The surface this binder covers is mostly helical, a patch of aliphatic and aromatic side chains mixed with charged ones and adjoined by loops and strands. It belongs to the putative type II restriction enzyme MjaVIP of Methanocaldococcus jannaschii, and the binder is a helical miniprotein of 87 residues. All structures and outcomes here are model predictions, not experimental results.

The target sequence is: MLHFGGFIMEINHISKILEKEREEYIRNKVEEYLKQGFSKDDAVNKANQSWRTYIGHRIQDVIYNLLKKFLKDSGLKVTTDKALNNRNLPEELDKVKRLIAINYGEYLFLPDADVIVYKVENNDIKIIAIISVKNSFRERRFETTYWKLKLKESPVTSHIKVFLATPDKDNEISYKCPNGKPKKMRIILEYELDGIYFLKEDFEETEKAKHFGKIVEDIIEISKKL

The starting binder is: SEEEIREKVEELAKRAEEAKDPETVIKIVRRLAEIAEESKDPELVRKIIRELLKIAEKSRDPEMVLEILLILFLLMIERWYERKREE

Here is the predicted structure of the unmutated complex.
Amino acid sequence: MLHFGGFIMEINHISKILEKEREEYIRNKVEEYLKQGFSKDDAVNKANQSWRTYIGHRIQDVIYNLLKKFLKDSGLKVTTDKALNNRNLPEELDKVKRLIAINYGEYLFLPDADVIVYKVENNDIKIIAIISVKNSFRERRFETTYWKLKLKESPVTSHIKVFLATPDKDNEISYKCPNGKPKKMRIILEYELDGIYFLKEDFEETEKAKHFGKIVEDIIEISKKL
Amino acid sequence: SEEEIREKVEELAKRAEEAKDPETVIKIVRRLAEIAEESKDPELVRKIIRELLKIAEKSRDPEMVLEILLILFLLMIERWYERKREE
């Protein structure tokens, strides 16, 4: 399996620009927080958190738009958990929401799903996959695996594929330990999830852990089996 | 015509370099992306990519830089799938 030659080169260039922008963003935010009266240590912590939130939303937007664009010709539709939380849902999205919701007695929750792929056949809706986007695994490390396990508990949702998309910038799941064994977090995520798609060039590639560029083809193939 | 499209790309690139507000630049960036998406001319697509990278390198607006990089990412993915289909 080989990378896109030109594609990989452009991705590496993009990474350098993003790193430069991160530095500039952090500097500007620290200055902003200092003007608001925060200590230097607090301002730095807030600026780093602000950056992580900002870039996470941008990566989610990329994934949503990419899937929407490339899955359209295959008869697949794409929505987001944000869209499903609107009060006045169109009938189609209301059905999507009901089909993925998990019942906790008096409460109904949506799984942690940034992007949801579904199809409509004969007025029936079938949920194909959900994609969770994680920039970092410092907090809520196994939240995505929890939602996969909950979806498996019901025959109505057990077919739904759960994917993780991540730049894994801090290399928390990309590489093996020095002793040659995969990291515990990588082992659990790869075992429980249906796939991990990396938004970077270098990582330990396996049948379930792939370059993000493969996600469209994989989703299309899955949809044909349903 | 292909010549008219190339002239449009040159015009848009010049306007993006001269524009002062991020909203105008983002609109131009999106228009360049649309031209690249619809184009069957690999030379034109490469030229548009270079122009988008120039805009990103000169910009002091982090949101604009990220938008351009996301557009470039989508364009590269799209071109990969188009080549795959032709095989």
């Amino acid at each position: 399996m080989l990378h896109f030659g030109g594609f990989i080169m452009e991705i590496n260039h993009i990474s350098k620009i993003l790193e430069k922008e991160r530095e500039e963003y952090i500097r500007n935010k620290v200055e902003e927080y200092l003007k608001q009266g925060f200590s230097k240590d607090d301002a730095v912590n807030k600026a780093n958190q602000s950056w992580r939130t900002y870039i996470g939303h941008r990566i989610q937007d990329v994934i949503y738009n990419l899937l929407k664009k490339f899955l359209k010709d295959s008869g697949l539709k794409v929505t987001t958990d944000k869209a499903l939380n609107n009060r006045n849902l169109p009938e189609e999205l209301d059905k999507v929401k009901r089909l993925i919701a998990i019942n906790y007695g008096e409460y109904l929750f949506l799984p942690d799903a940034d992007v949801i792929v579904y199809k409509v056949e004969n007025n029936d809706i079938k949920i194909i996959a959900i994609i969770s986007v994680k920039n970092s695994f410092r907090e809520r490390r196994f939240e995505t695996t929890y939602w996969k396990l909950k979806l498996k508990e019901s025959p109505v949702t057990s077919h739904i594929k759960v994917f993780l998309a991540t730049p894994d910038k801090d290399n928390e799941i990309s590489y093996k330990c020095p002793n040659g064994k995969p990291k515990k977090m990588r082992i659990i995520l790869e075992y429980e999830l249906d796939g991990i798609y990396f938004l970077k060039e270098d990582f330990e590639e396996t049948e379930k852990a792939k370059h993000f560029g493969k996600i469209v083809e994989d989703i299309i193939e899955i949809s044909k089996k349903l | 015509s292909e010549e008219e499209i190339r002239e449009k790309v040159e015009e848009l690139a010049k306007r993006a370099e001269e524009a002062k507000d991020p909203e105008t630049v983002i609109k131009i960036v999106r228009r360049l992306a649309e031209i690249a998406e619809e184009s069957k001319d690999p030379e034109l697509v490469r030229k548009i990519i270079r122009e988008l990278l120039k805009i990103a390198e000169k910009s002091r607006d982090p949101e604009m830089v990220l938008e351009i990089l996301l557009i470039l990412f989508l364009l590269m993915i799209e071109r990969w799938y188009e080549r795959k289909r032709e095989e």

Each candidate is made from, and compared with, the best design so far, called the parent. Replacements always refer to the binder.

Is A19S/Y81R worth pursuing for binding? Binder Ala19 lies in a loop and Tyr81 in helix 4, and neither has assignable contacts, because the parent cannot be placed reliably on the target. Not for binding; the prediction stays equally poor. Adding a hydroxyl and trading a ring for a positive charge leave the placement unresolved.

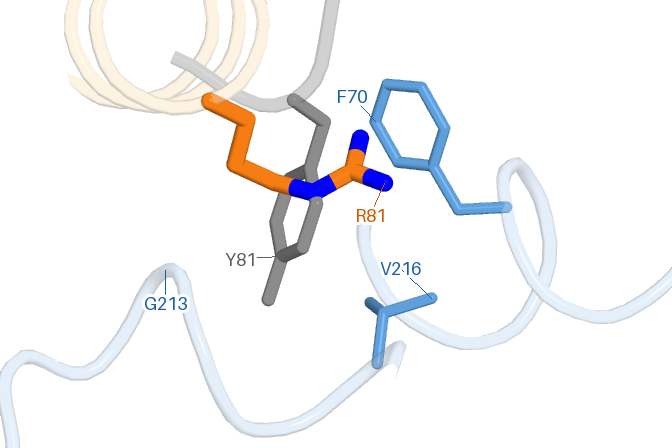
Y81R is shown with target Phe70, Gly213 and Val216 in blue, the old side chain in gray and the new in orange, with the old binder laid onto the new pose. In every panel, a dashed line is a polar contact in that particular model; the description keeps to bonds found in a majority of the models.

Is it correct to say that R79A/Y81R/K84E outperforms the parent? All three replacements alter charges on helix 4, at positions without established partners. Incorrect; predicted performance is just as poor. The helix becomes more negative overall, and no dependable interface appears.

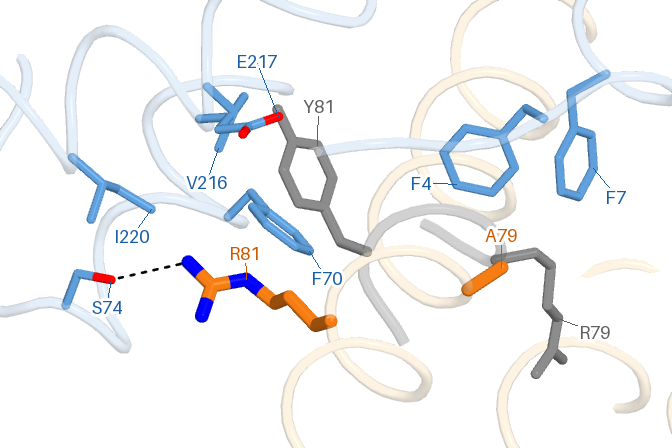
Y81R and R79A are shown with target residues including Phe4, Phe7, Val216 and Glu217.

What is the verdict on V65N/L70Q/F73G, which turns three hydrophobic helix 4 residues, their contacts unknown, into two amides and a glycine? Neutral, with predicted binding as poor as before. Glycine generally destabilizes helices, but a tie between two unplaced designs says little about whether these side chains matter.

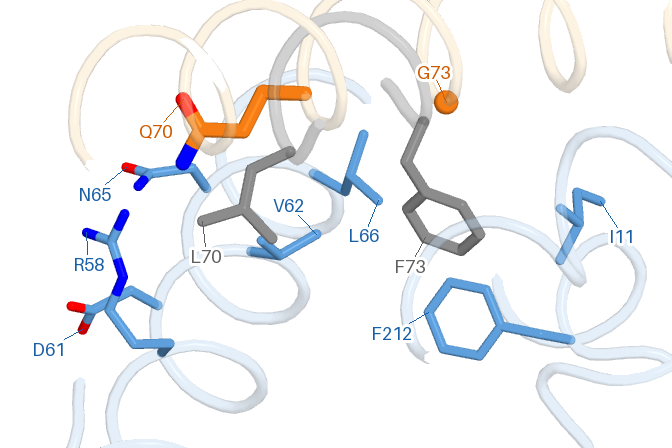
F73G and L70Q appear with target residues including Arg58, Val62, Asn65 and Leu66.

True or false: L74M would outperform the parent? It exchanges a branched helix 4 side chain, so far without a defined partner, for a flexible one. False, the two are predicted to tie. This conservative change leaves the binder unplaced, and the starting design remains the parent.

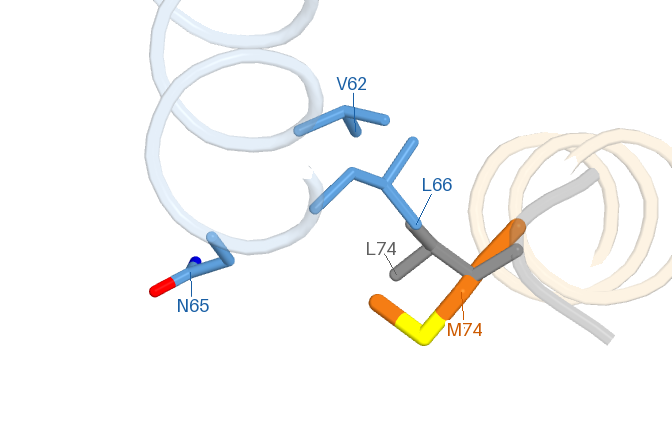
L74M is drawn with target Val62, Asn65 and Leu66.

Is M76L/I77F worth pursuing? Binder Met76 and Ile77 are neighbors in helix 4, again with no trustworthy contacts. Yes, it is predicted to bind better, and it becomes the parent. Its placement is still uncertain, so contacts cannot explain the gain. A less flexible leucine and a broad aromatic ring may offer a better packing surface, but their contributions cannot be separated.

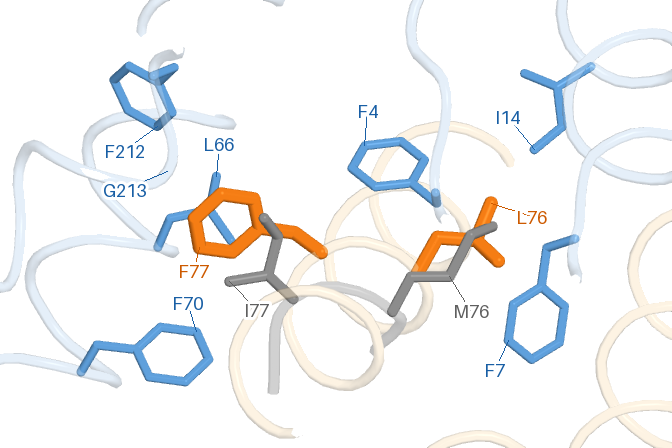
I77F and M76L are shown with target residues including Phe7, Leu66, Phe70 and Phe212.

Is it correct to say that I35V/K84E outperforms this new parent? It shortens Ile35 in helix 2 and reverses the charge of Lys84 in helix 4, neither with a known target partner. Incorrect; it is predicted to underperform and is dropped. With no reliable pose, the cause could lie in either replacement or both.

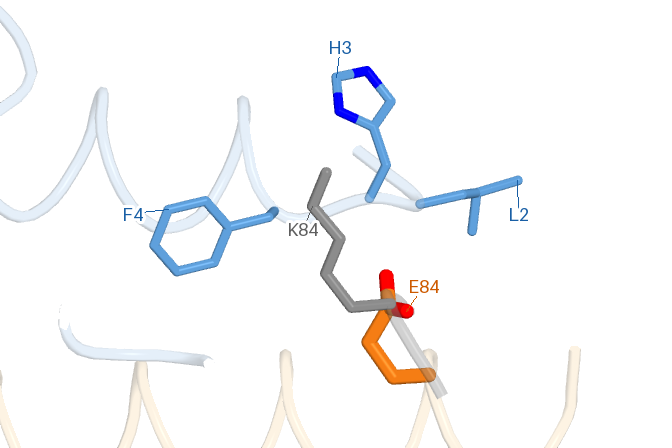
K84E appears with target Leu2, His3 and Phe4.

And the verdict on E82K/K84E, which swaps two opposite charges on helix 4 while their contacts are still undefined? Probably detrimental to predicted binding, so the parent stays. Net charge is conserved, which suggests that the location of the charges may matter, but the binder's position is too uncertain to show how.

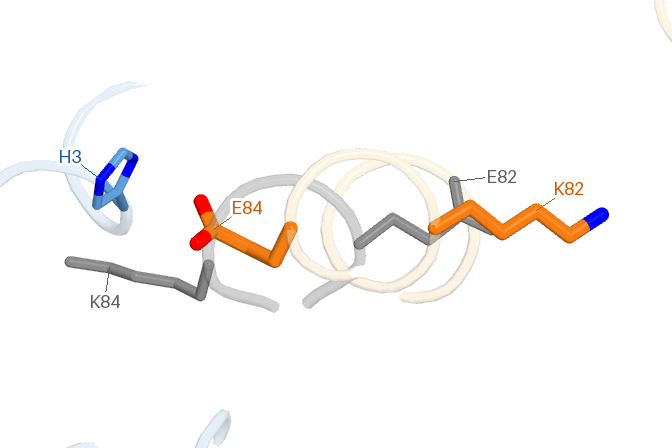
K84E and E82K are drawn with target His3.

True or false: L66F/Y81R would outperform the parent? Binder Leu66 and Tyr81 lie toward opposite ends of helix 4, both without settled contacts. True, it is predicted to bind far better, and it takes over as parent.

The binder now has a well-defined pose. Its Phe66 nestles against target Leu18, Tyr54, Ile55 and Arg58, while its Arg81 lies on target Val216 and forms a salt bridge with Glu217. A ring in a largely hydrophobic pocket and a charge pair farther along plausibly secure both ends of the helix. Y81R brought no gain in earlier combinations, but those lacked M76L/I77F, so Phe66 cannot be given sole credit.

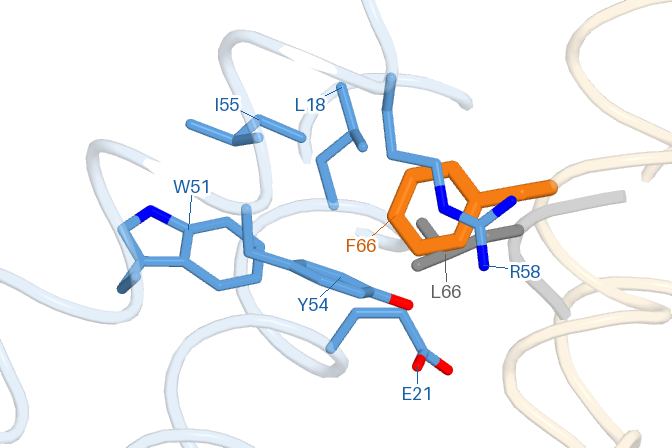
L66F is shown with target Leu18, Glu21, Trp51, Tyr54, Ile55 and Arg58.

Is F73W worth pursuing, given that binder Phe73, midway along helix 4, rests on target Val62 and Leu66? Not for binding; the prediction is about unchanged, and the parent is kept.

Trp73 only grazes target Phe4, Ile14 and Val62. Elsewhere, binder Leu69 picks up target Ile17, and binder Trp80 trades target His211 for His3 and Lys214. Binder Arg81 loses its packing on target Val216, and binder Arg85 its salt bridge to Glu217. The larger ring seems to redistribute contacts without a net benefit.

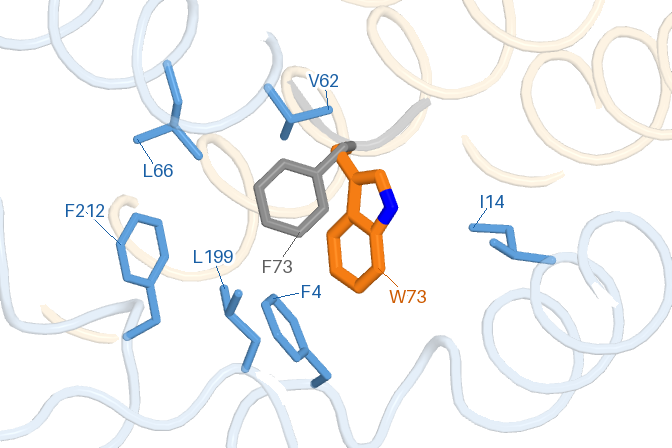
F73W appears with target residues including Phe4, Ile14, Val62 and Leu66.

Is it correct to say that E63A/L76T outperforms the parent? On helix 4, Glu63 forms a salt bridge with target Arg58, and Leu76 leans on target Phe7. Incorrect; predicted binding is far worse, and the candidate is discarded.

The binder can no longer be placed with confidence. Alanine cannot pair with arginine, and threonine is smaller, more polar and less suited to a helix than leucine. Either change, or both together, could account for the loss.

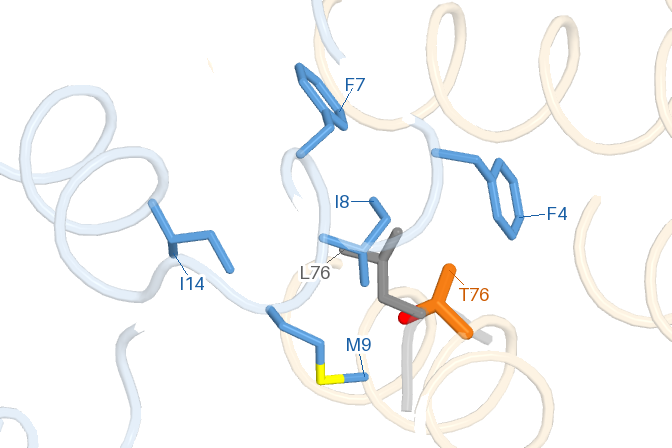
L76T is drawn with target Phe4, Phe7, Ile8, Met9 and Ile14.

What is the verdict on F73W/L74M/E82K? In the parent's helix 4, Phe73 touches target Val62 and Leu66, Leu74 touches target Leu66 and Lys69, and Glu82 has no lasting target contact. Neutral in the prediction, so none is carried forward.

Trp73 now sits against target Ile14, Leu18 and Val62, Met74 keeps leucine's partners and adds target Asn65, and Lys82 finds no steady partner. Binder Leu69, Arg81 and Arg83 gain packing on target Ile17, Glu217 and His3, respectively. Touching more residues need not help, perhaps because the original side chains already cover this patch adequately.

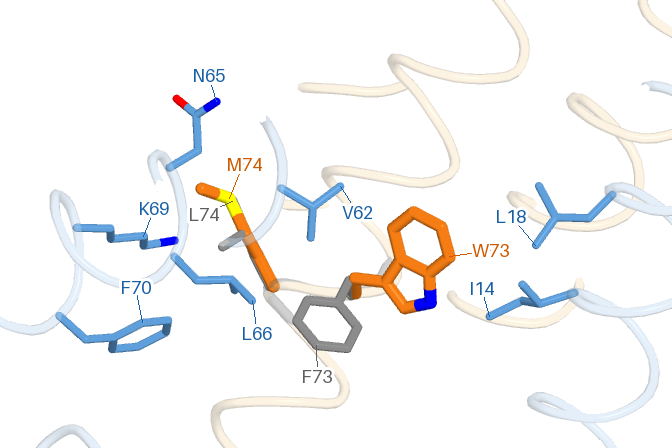
F73W and L74M are shown with target residues including Ile14, Leu18, Val62, Asn65 and Lys69.

True or false: R79A/K84E would outperform the parent? On helix 4, Arg79 has no consistent target contact, and Lys84 just brushes target His211. False, the two are expected to roughly tie, and the parent stands.

Ala79 fits against target Leu2, His3 and Phe4. Glu84 hydrogen-bonds to target His211, packs against it and Gly213 and Lys214, and forms a salt bridge with that lysine. Binder Pro42 and Val45 also reach the target's N-terminus. These contacts may be too peripheral to add much.

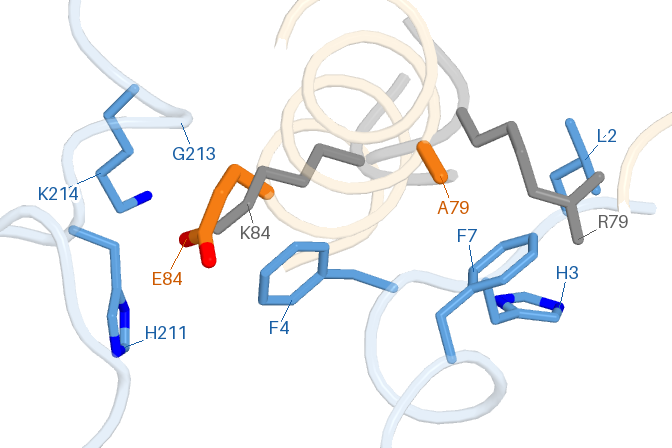
K84E and R79A appear with target residues including Leu2, His3, Phe4, His211 and Lys214.

Is K84E worth pursuing alone, replacing only the lysine that skims target His211? Not for predicted binding, which stays about the same, so the parent is retained.

Glu84 makes the same hydrogen bond, packing and salt bridge as before. Binder Phe73 gains target Ile14 and binder Trp80 gains target Leu199, while binder Arg60 comes close to the like-charged target Lys20. Exposed polar groups must shed water to pair, which may cancel much of the benefit.

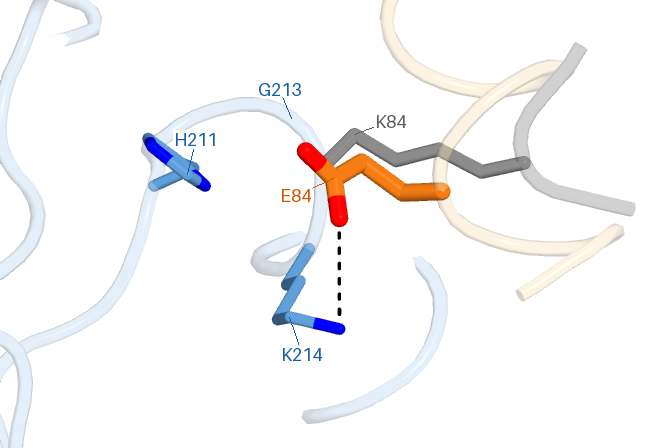
K84E is drawn with target His211, Gly213 and Lys214.

Is it correct to say that E82K/K84E outperforms the present parent, in which Glu82 has no regular target partner and Lys84 only lightly meets target His211? Correct, though the predicted gain is slight, and it becomes the parent.

Lys82 makes no steady target contact either. Glu84 hydrogen-bonds to target His211 and lies against it, Gly213 and Lys214, but also nears the negative Glu201. Binder Trp80 gains packing on target Leu199, and binder Arg81 and Arg85 on target Glu217. Since K84E alone was neutral, Lys82 may help indirectly, though the contacts do not show how. The same swap was probably harmful in an earlier parent, so its value appears to depend on context.

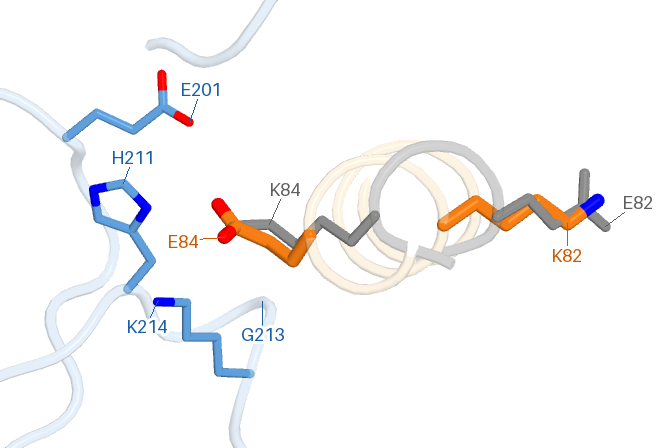
K84E and E82K are shown with target Glu201, His211, Gly213 and Lys214.

This candidate is the best overall. It carries L66F/M76L/I77F/Y81R/E82K/K84E, has a confidently modelled interface, and is predicted to bind far better than the start.

Its sequence is: SEEEIREKVEELAKRAEEAKDPETVIKIVRRLAEIAEESKDPELVRKIIRELLKIAEKSRDPEMVFEILLILFLLLFERWRKREREE

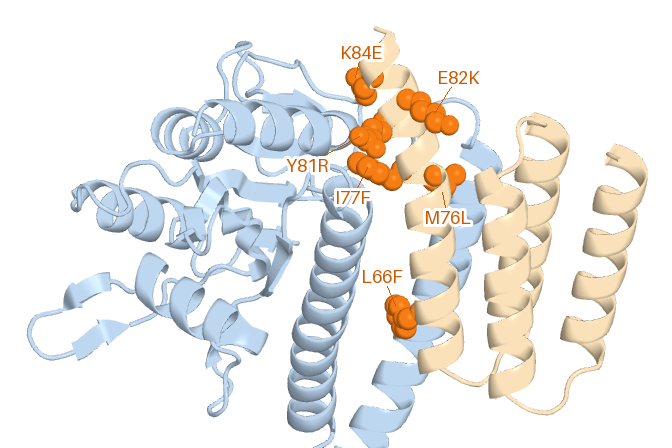
The whole final complex is shown with the target in pale blue, the binder in pale orange, and side chains that differ from the start as orange spheres.

Against this target, the predictions favor a long helix with a hydrophobic face rich in aromatic rings. Binder Phe66 occupies the pocket around target Leu18 and Tyr54, binder Leu76 covers target Phe7, and binder Phe77 meets target Leu66, Phe70, Phe212 and Val216. Each arrived with a second replacement, so their individual worth is inferred. Binder Leu69, Leu70, Phe73, Leu74 and Trp80 extend that face, supported by Ile49 and Leu53 from helix 3.

Around it, the predictions favor complementary charges: acidic binder residues at 37 and 63 for target Lys69 and Arg58, and binder arginines at 46 and 50 for target Glu10, at 83 for target Glu201, and at 81 and 85 for target Glu217. Lys82 with Glu84 is a small refinement once the pose is established, while tryptophan at 73, methionine at 74 and alanine at 79 bring no evident gain. Above all, the predictions argue against removing the acid at 63 together with the leucine at 76.